# Interface mutations in a nanobody designed against an aminoglycoside acetyltransferase

The target is aminoglycoside 3-N-acetyltransferase from Halobacteria.

Target sequence: MSLSQDELRAGLRGLGLESGSRVVVHSSLSSLGRIEGGAETVVSALLDAVGSDGTVAVPAFTRYDEPYDPDESPSMTGAVTEALRRRDGAVRSPHPTKSIAVIGPDADALVADHAPANSIGPGSPLHRLLDRDGRVLLLGVDHTANSAIHVAERLANVSYRDQTAWTETTIDGSIESVEVNRVHCSRGFEVVRPLADHAGIVSRGEIGRANARLLDGHALLSVVVELLEADPGALLCSVPDCDRCQYARERIADTD

Starting nanobody, numbered sequentially along the chain: EVQLLESGGGLVQPGGSLRLSCAASGRTDELNAMGWFRQAPGKGREFVATILWDVGTTYYGDSVKGRFTISRDNSKNTAYLQMNSLRAEDTAVYYCAAMRFVWDDVGDTDEVHYWGQGTQVTVSS

Structure prediction before any mutation:
Amino acid sequence: MSLSQDELRAGLRGLGLESGSRVVVHSSLSSLGRIEGGAETVVSALLDAVGSDGTVAVPAFTRYDEPYDPDESPSMTGAVTEALRRRDGAVRSPHPTKSIAVIGPDADALVADHAPANSIGPGSPLHRLLDRDGRVLLLGVDHTANSAIHVAERLANVSYRDQTAWTETTIDGSIESVEVNRVHCSRGFEVVRPLADHAGIVSRGEIGRANARLLDGHALLSVVVELLEADPGALLCSVPDCDRCQYARERIADTD
Amino acid sequence: EVQLLESGGGLVQPGGSLRLSCAASGRTDELNAMGWFRQAPGKGREFVATILWDVGTTYYGDSVKGRFTISRDNSKNTAYLQMNSLRAEDTAVYYCAAMRFVWDDVGDTDEVHYWGQGTQVTVSS
């Protein structure tokens, strides 16, 4: 059986999205099961759930090895994000690899001044959304997809820093080289789940076949900052050859 | 847990073709991308190709653009790599890779959550 737009909207409302809500959505389309109209229907249901006064944002991240064009570059971060990015009325931030696509009355303010050195840190579009009472929706994904946690790494001032890379962007039709930050490894982020559950900040439900979690942005950032203050390595993954996490462990050890 | 079952490698003459397959099983509902990396003797793993699962967007390494094509069959949770116009330089062990989420770069081994066992491809006259 295919899920309809109305069924999706009802599930989103049941989870706690309301008219006027601001939400950043991390999603897996396939986790939902069959959807009438696919990703476009999911976007429509999200917009319907938050209403014309609400805001829907998605990470619309792109490759390092092709020039970024905010009008043309496809999103790597799921079919729902690509569908939202392509929707009339969407605006997209200028960060060459970590752009955010947004629909809503706040969109221009949220995407403005997305500096190459600050993809997902304090003052970035994602952080601005959370500062405006934004919520985080994990739709069929876990915290390893949760970009908001990178904001908390920077707020906690962990001793490991984002590395950088050179890429290209399109400015007025010309291709220019730019150095961007690369956010740290997210493979270890699901350690946040039991802490968020214990703090009572998670609204849970099923939407189609997917488990969904909706979290208040301020509360999520607080939980993760407290975790990092107690254990600066808490978010690092256990994969033996993860260069980013090895670097991070060395940086932490040097500051103790 | 996700398991990746690879097939399709072998010996082929220059200019020939091979098709690799990688079938994912287990908790596959959260996979965002599948693809291939390759490792020639004495070298690191080189990005070959990735396909985004829900969207179908494809990405290729510079050395294989125009010759290799990645595709998917979502009903079988299987990705395919069609390798045409093979060259001696394509000789390597090809590793299927799967990503739950892609946050930085589809061509970065740090984005890979699951690896296959590897399949030898040998291009020799």

All structures and binding effects described here are computed predictions, and none has been measured.

## CDR3 and the target's charged residues

The first mutant, R100K in CDR3, is superior by the score to the starting design and becomes the parent, the design on which further mutations are made. Arg100 forms a salt bridge with target Asp142, and Lys100 preserves it while also resting against target Thr144. The slimmer lysine may fit this spot more easily while supplying the same positive charge.

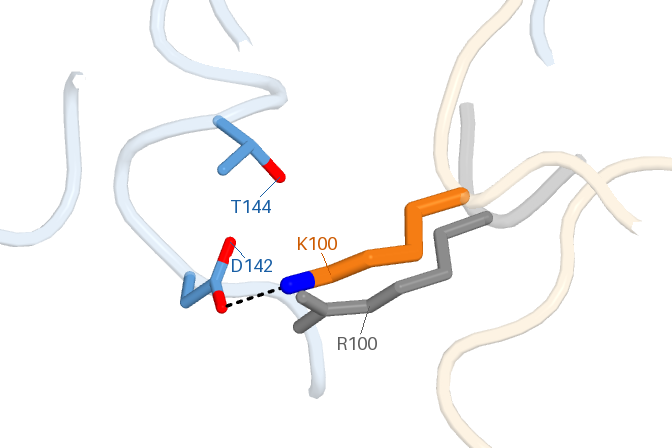
R100K beside target Asp142 and Thr144, with the old side chain in gray, the new one in orange and target residues in blue. Here and below, any dashes link polar atoms that lie close in one sampled model; the description keeps to bonds found in a majority of the models.

D108Q, further along CDR3, is far inferior by the score, and the parent is retained. Asp108 forms salt bridges with target Arg182 and Arg244, whereas the glutamine mutant cannot be placed reliably on the target. A neutral amide is probably a poor substitute for a carboxylate between these arginines.

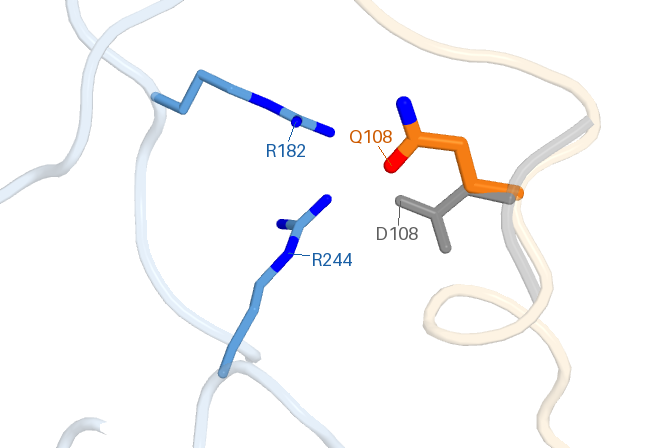
D108Q, laid onto the parent's pose, with target Arg182 and Arg244.

D29S+D104N is level with the parent by the score and is not adopted. In CDR1, Ser29 keeps the backbone hydrogen bond to target Ser28 and the contact with target Ser31. In CDR3, Asn104 gives up the aspartate's salt bridges to target Lys98, Arg182 and Arg244, but hydrogen-bonds to that lysine and to the backbone of target Thr62 and Thr97. Binder Asp105 meanwhile pairs with target Arg182, so the new polar contacts may offset the losses.

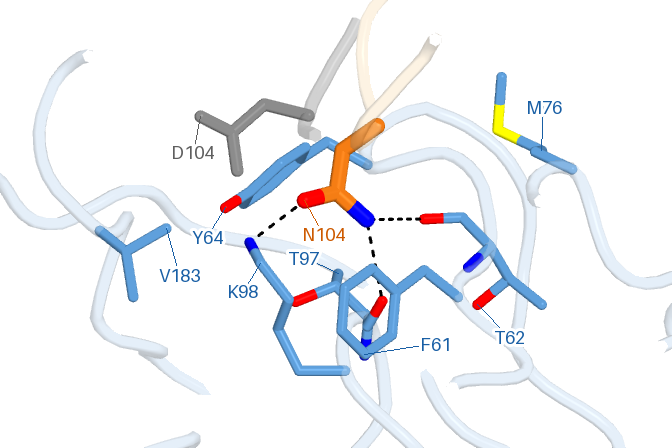
D104N among target residues including Thr62, Tyr64, Thr97 and Lys98.

## The CDR2 flank

By the score, L52W+D108F is far inferior to the parent. Leu52 in CDR2 originally lies against target Met76, and Asp108 pairs with the target arginines, but the mutant has no dependable pose. Tryptophan may crowd its site, although removing the charge at position 108 could be enough to account for the decline, as D108Q suggests.

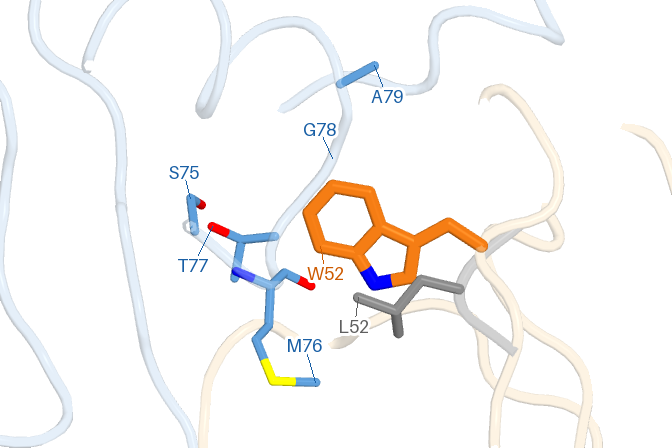
L52W beside the target segment from Ser75 to Ala79.

Y59D, also in CDR2, is likewise far inferior by the score. Tyr59 leans against target Arg63, and with aspartate in its place the modelled complex becomes uncertain. An acid might seem a natural partner for arginine, but the reach and broad face of the aromatic ring appear to matter more here.

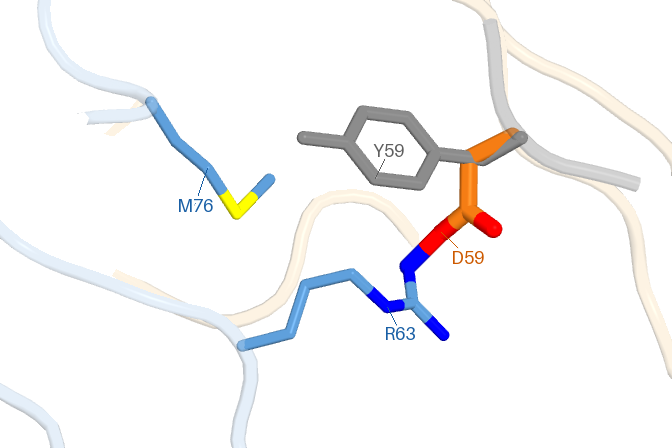
Y59D with target Arg63 and Met76.

## CDR3 around target His150 and Asp142

W103E, in the middle of CDR3, is far superior by the score and joins R100K in the parent. Trp103 fills a pocket lined by target Phe61, Ala145, Ser147, His150, Val183 and Ser186, hydrogen-bonding to the last of these. Glu103 still touches target Phe61, His150 and Val183, and forms hydrogen bonds with target Ser147, His150 and Ser186. Its methylene groups seem to serve the nonpolar wall while its carboxylate satisfies polar groups that the indole largely just covered.

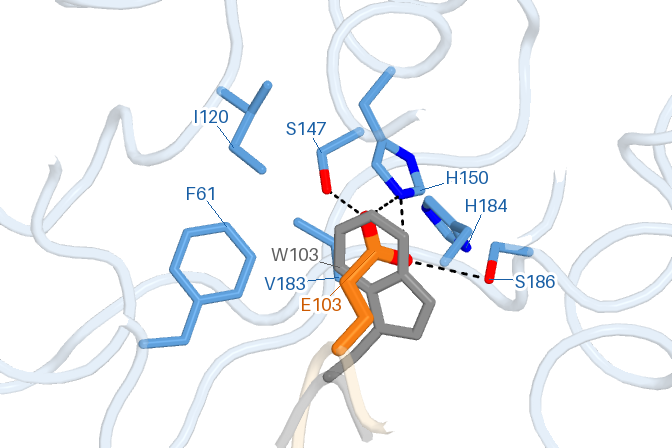
W103E among target residues including Phe61, Ser147, His150, Val183 and Ser186.

Against this new parent, E103I is far inferior by the score. Of the glutamate's contacts, Ile103 retains only the one with target Phe61, and binder Asp104 loses touch with target Val183. A branched hydrocarbon cannot hydrogen-bond to the pocket's serines or histidine, which probably explains the loss.

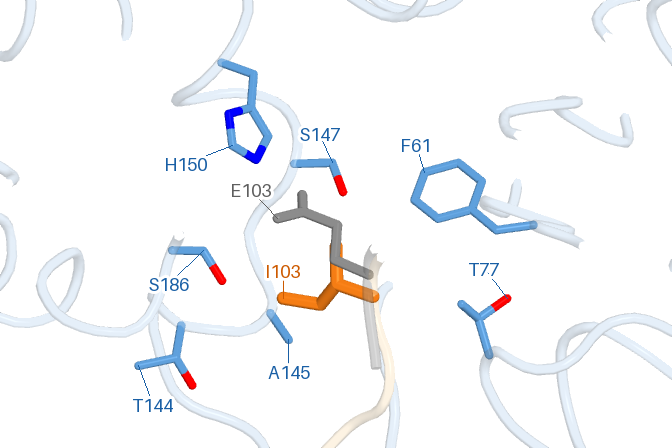
E103I with nearby target residues, including Phe61, Ser147, His150 and Ser186.

K100Q also proves far inferior by the score. Lys100 forms a salt bridge with target Asp142, whereas Gln100 only grazes that residue and target Thr144. Since both arginine and lysine make the bridge, positive charge appears to be the main requirement at this position.

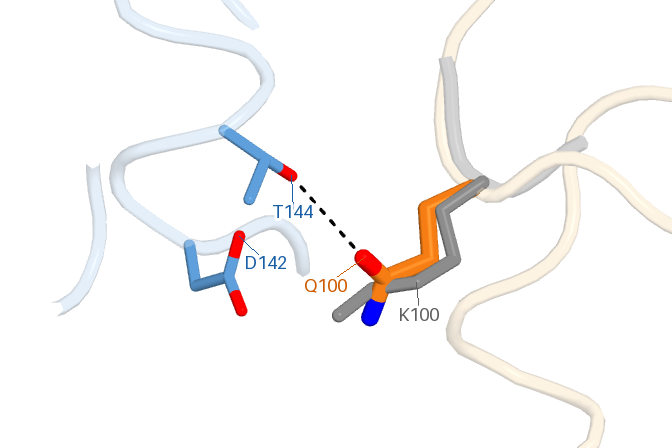
K100Q beside target Asp142 and Thr144.

E103D gives a mutant far inferior to the parent by the score. Asp103 keeps the hydrogen bond to target His150, but loses those to target Ser147 and Ser186 along with the glutamate's nonpolar contacts. The charge is unchanged and the side chain is one methylene shorter, which implies that the pocket also demands reach.

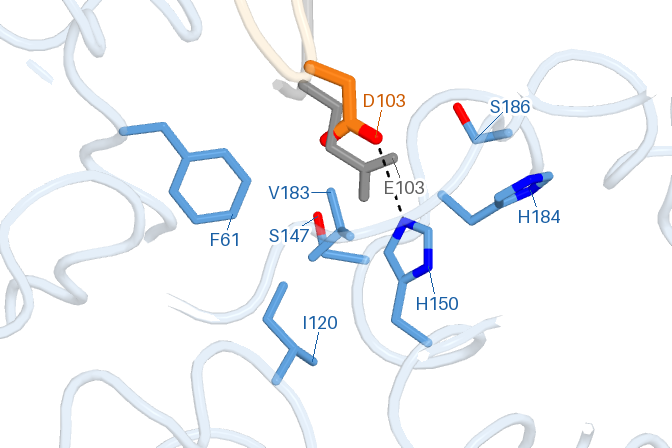
E103D among target residues including Phe61, Ser147, His150 and Ser186.

The double mutant D54M+E103K is far inferior by the score. In the parent, Asp54 of CDR2 hydrogen-bonds to target Ser30 and the backbone of target Leu29, while Glu103 occupies the pocket. Neither replacement holds a consistent contact, the nanobody shifts position, and binder Lys100 loses its salt bridge. Charge reversal in the pocket is a plausible cause, but its effect cannot be separated from that of D54M.

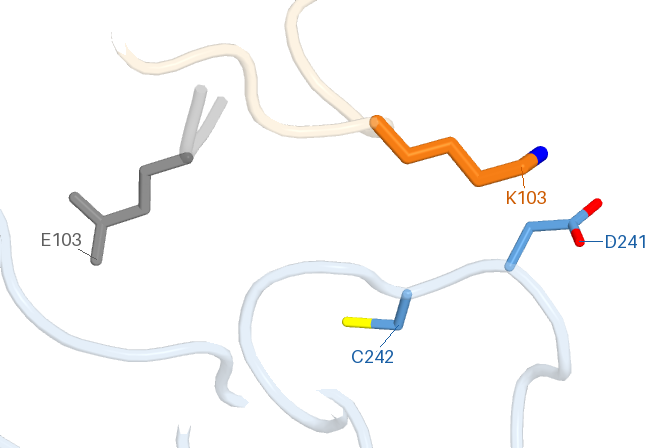
E103K, with the parent laid onto the mutant's pose, near target Asp241 and Cys242.

V55L+E103I is inferior by the score, so the parent again stands. Val55 in CDR2 touches target Ala79, and the longer leucine also reaches target Gly78 and Glu82. Ile103 again lacks the glutamate's side-chain hydrogen bonds, although its backbone bonds to target Lys98. The decline is smaller than with E103I alone, suggesting partial compensation by Leu55, which is not tested by itself.

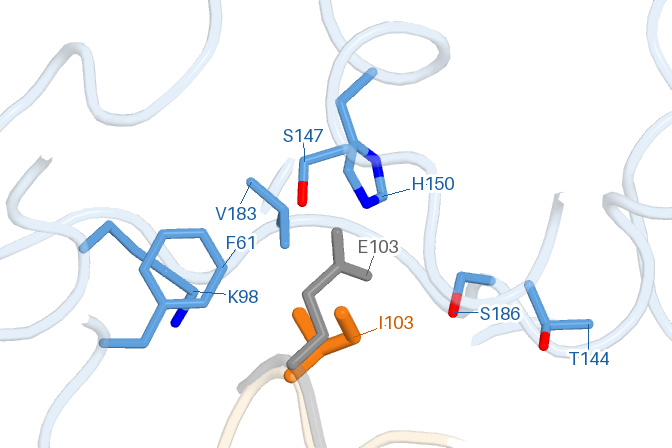
E103I in the double mutant, with target residues including Phe61, Lys98, Ser147 and His150.

## CDR3 from target Ala145 to Arg63

By the score, D104L is comparable to the parent and is not carried forward. Asp104 hydrogen-bonds to target Tyr64 and forms salt bridges with target Lys98, Arg182 and Arg244. Leu104 instead lies against target Val183 and Arg244 and bonds to the lysine through its backbone, while binder Asp105 gains a salt bridge to target Arg63. As in the Asn104 mutant, the charge appears dispensable, perhaps because neighbouring contacts adjust.

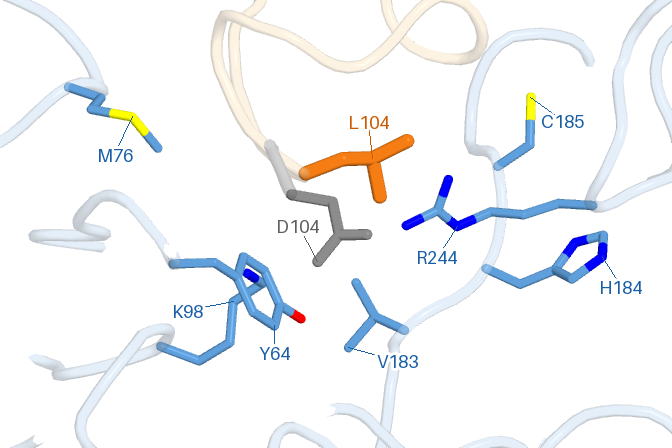
D104L with target residues including Tyr64, Lys98, Val183 and Arg244.

L31G+F101L is far inferior by the score. In the parent, Leu31 of CDR1 has no persistent contact with the target, and Phe101 rests on target Thr77 and Ala145. The mutant yields no trustworthy placement. Glycine may loosen CDR1, or leucine may cover less surface than the ring, but the contacts cannot show which mutation is responsible.

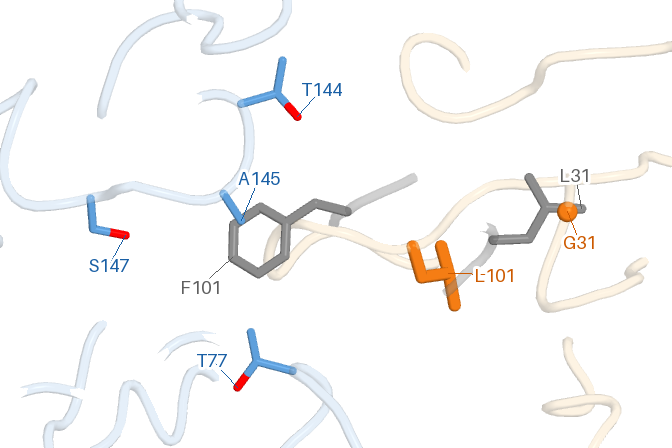
L31G+F101L with target Thr77, Thr144, Ala145 and Ser147.

D104Q+G107D is superior by the score, and both mutations pass into the parent. Gln104 loses the aspartate's salt bridges but hydrogen-bonds to target Tyr64, Lys98 and the Val183 backbone. Gly107 only skims target Arg63, whereas Asp107 forms a salt bridge with it, despite the like charge of target Asp65 nearby. Elsewhere, binder Asn32 gains a hydrogen bond to the backbone of target Met76, and binder Glu103 loses its bond to target Ser186. Either mutation, or both, may be responsible for the gain.

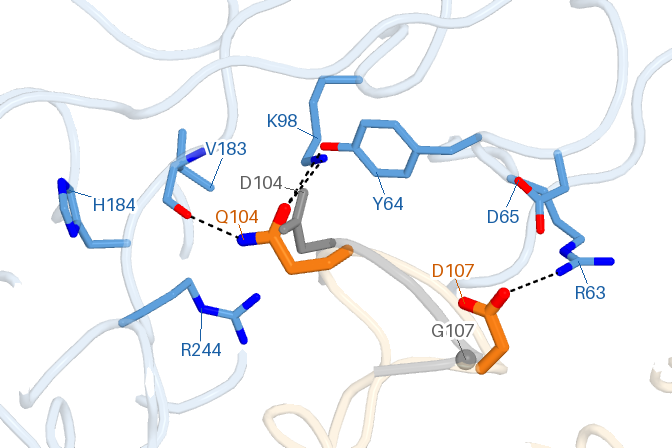
D104Q+G107D with target residues including Arg63, Tyr64, Asp65, Lys98 and Val183.

On this background, E103L is far inferior by the score. The parent's Glu103 hydrogen-bonds to target Ser147 and His150, and the leucine mutant cannot be positioned with confidence. As with isoleucine, nonpolar bulk seems unable to replace those bonds.

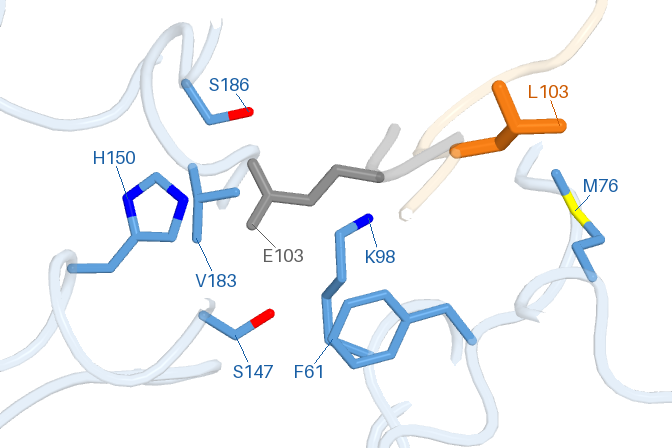
E103L with target residues including Phe61, Ser147, His150 and Val183.

D105Y is far inferior to the parent by the score. Asp105 forms a salt bridge with target Arg63 and a hydrogen bond to the backbone of target Tyr64. Tyr105 makes neither, lying instead against target Tyr64 and Arg182, and binder Gln104 loses its hydrogen bonds to target Tyr64 and Lys98. The aspartate may therefore help to seat its neighbour as well as making contacts of its own.

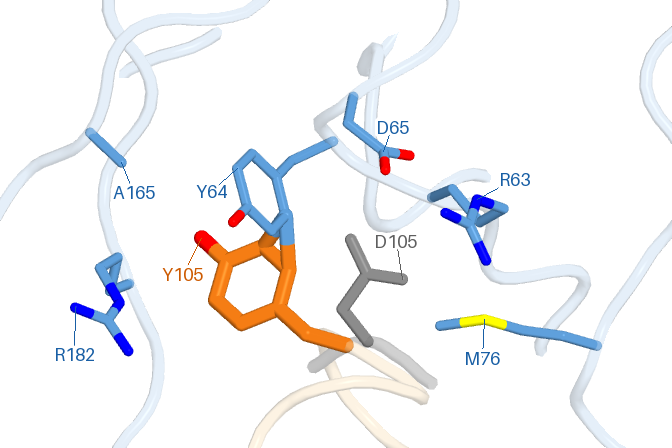
D105Y with target residues including Arg63, Tyr64, Asp65 and Arg182.

## The interface as a whole

The best design is R100K+W103E+D104Q+G107D. It is far superior by the score to the starting nanobody, and its interface is predicted with confidence.

Final sequence: EVQLLESGGGLVQPGGSLRLSCAASGRTDELNAMGWFRQAPGKGREFVATILWDVGTTYYGDSVKGRFTISRDNSKNTAYLQMNSLRAEDTAVYYCAAMKFVEQDVDDTDEVHYWGQGTQVTVSS

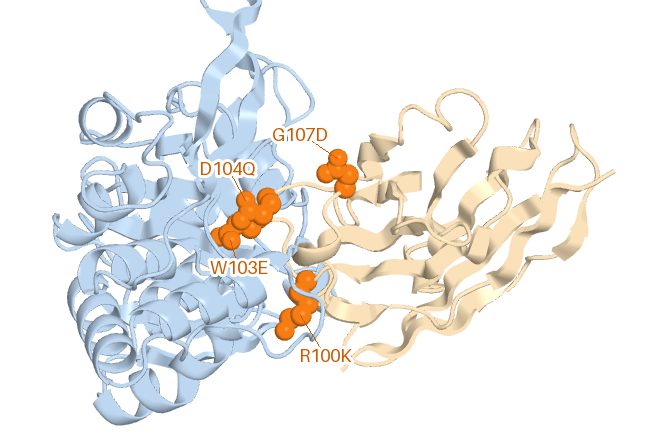
The final complex, with the target in pale blue, the binder in pale orange and side chains that differ from the start as orange spheres.

The predictions favor an interface carried mainly by CDR3. Their clearest preference is glutamate at binder position 103, long enough to lie along target Phe61 and hydrogen-bond to target Ser147 and His150. They also favor a positive residue at 100, preferably lysine, opposite target Asp142, and aspartates at 105 and 108 facing the target's arginines. Position 104 is more tolerant, and glutamine there is favored in combination with aspartate at 107. In CDR2, Tyr59 is preferred to an acid, while the case for keeping binder Leu31, Leu52, Asp54 and Phe101 rests only on double mutants.

For predicted binding, the changes to avoid are a hydrophobic or shortened side chain at 103 and the removal of charge at 100, 105 or 108.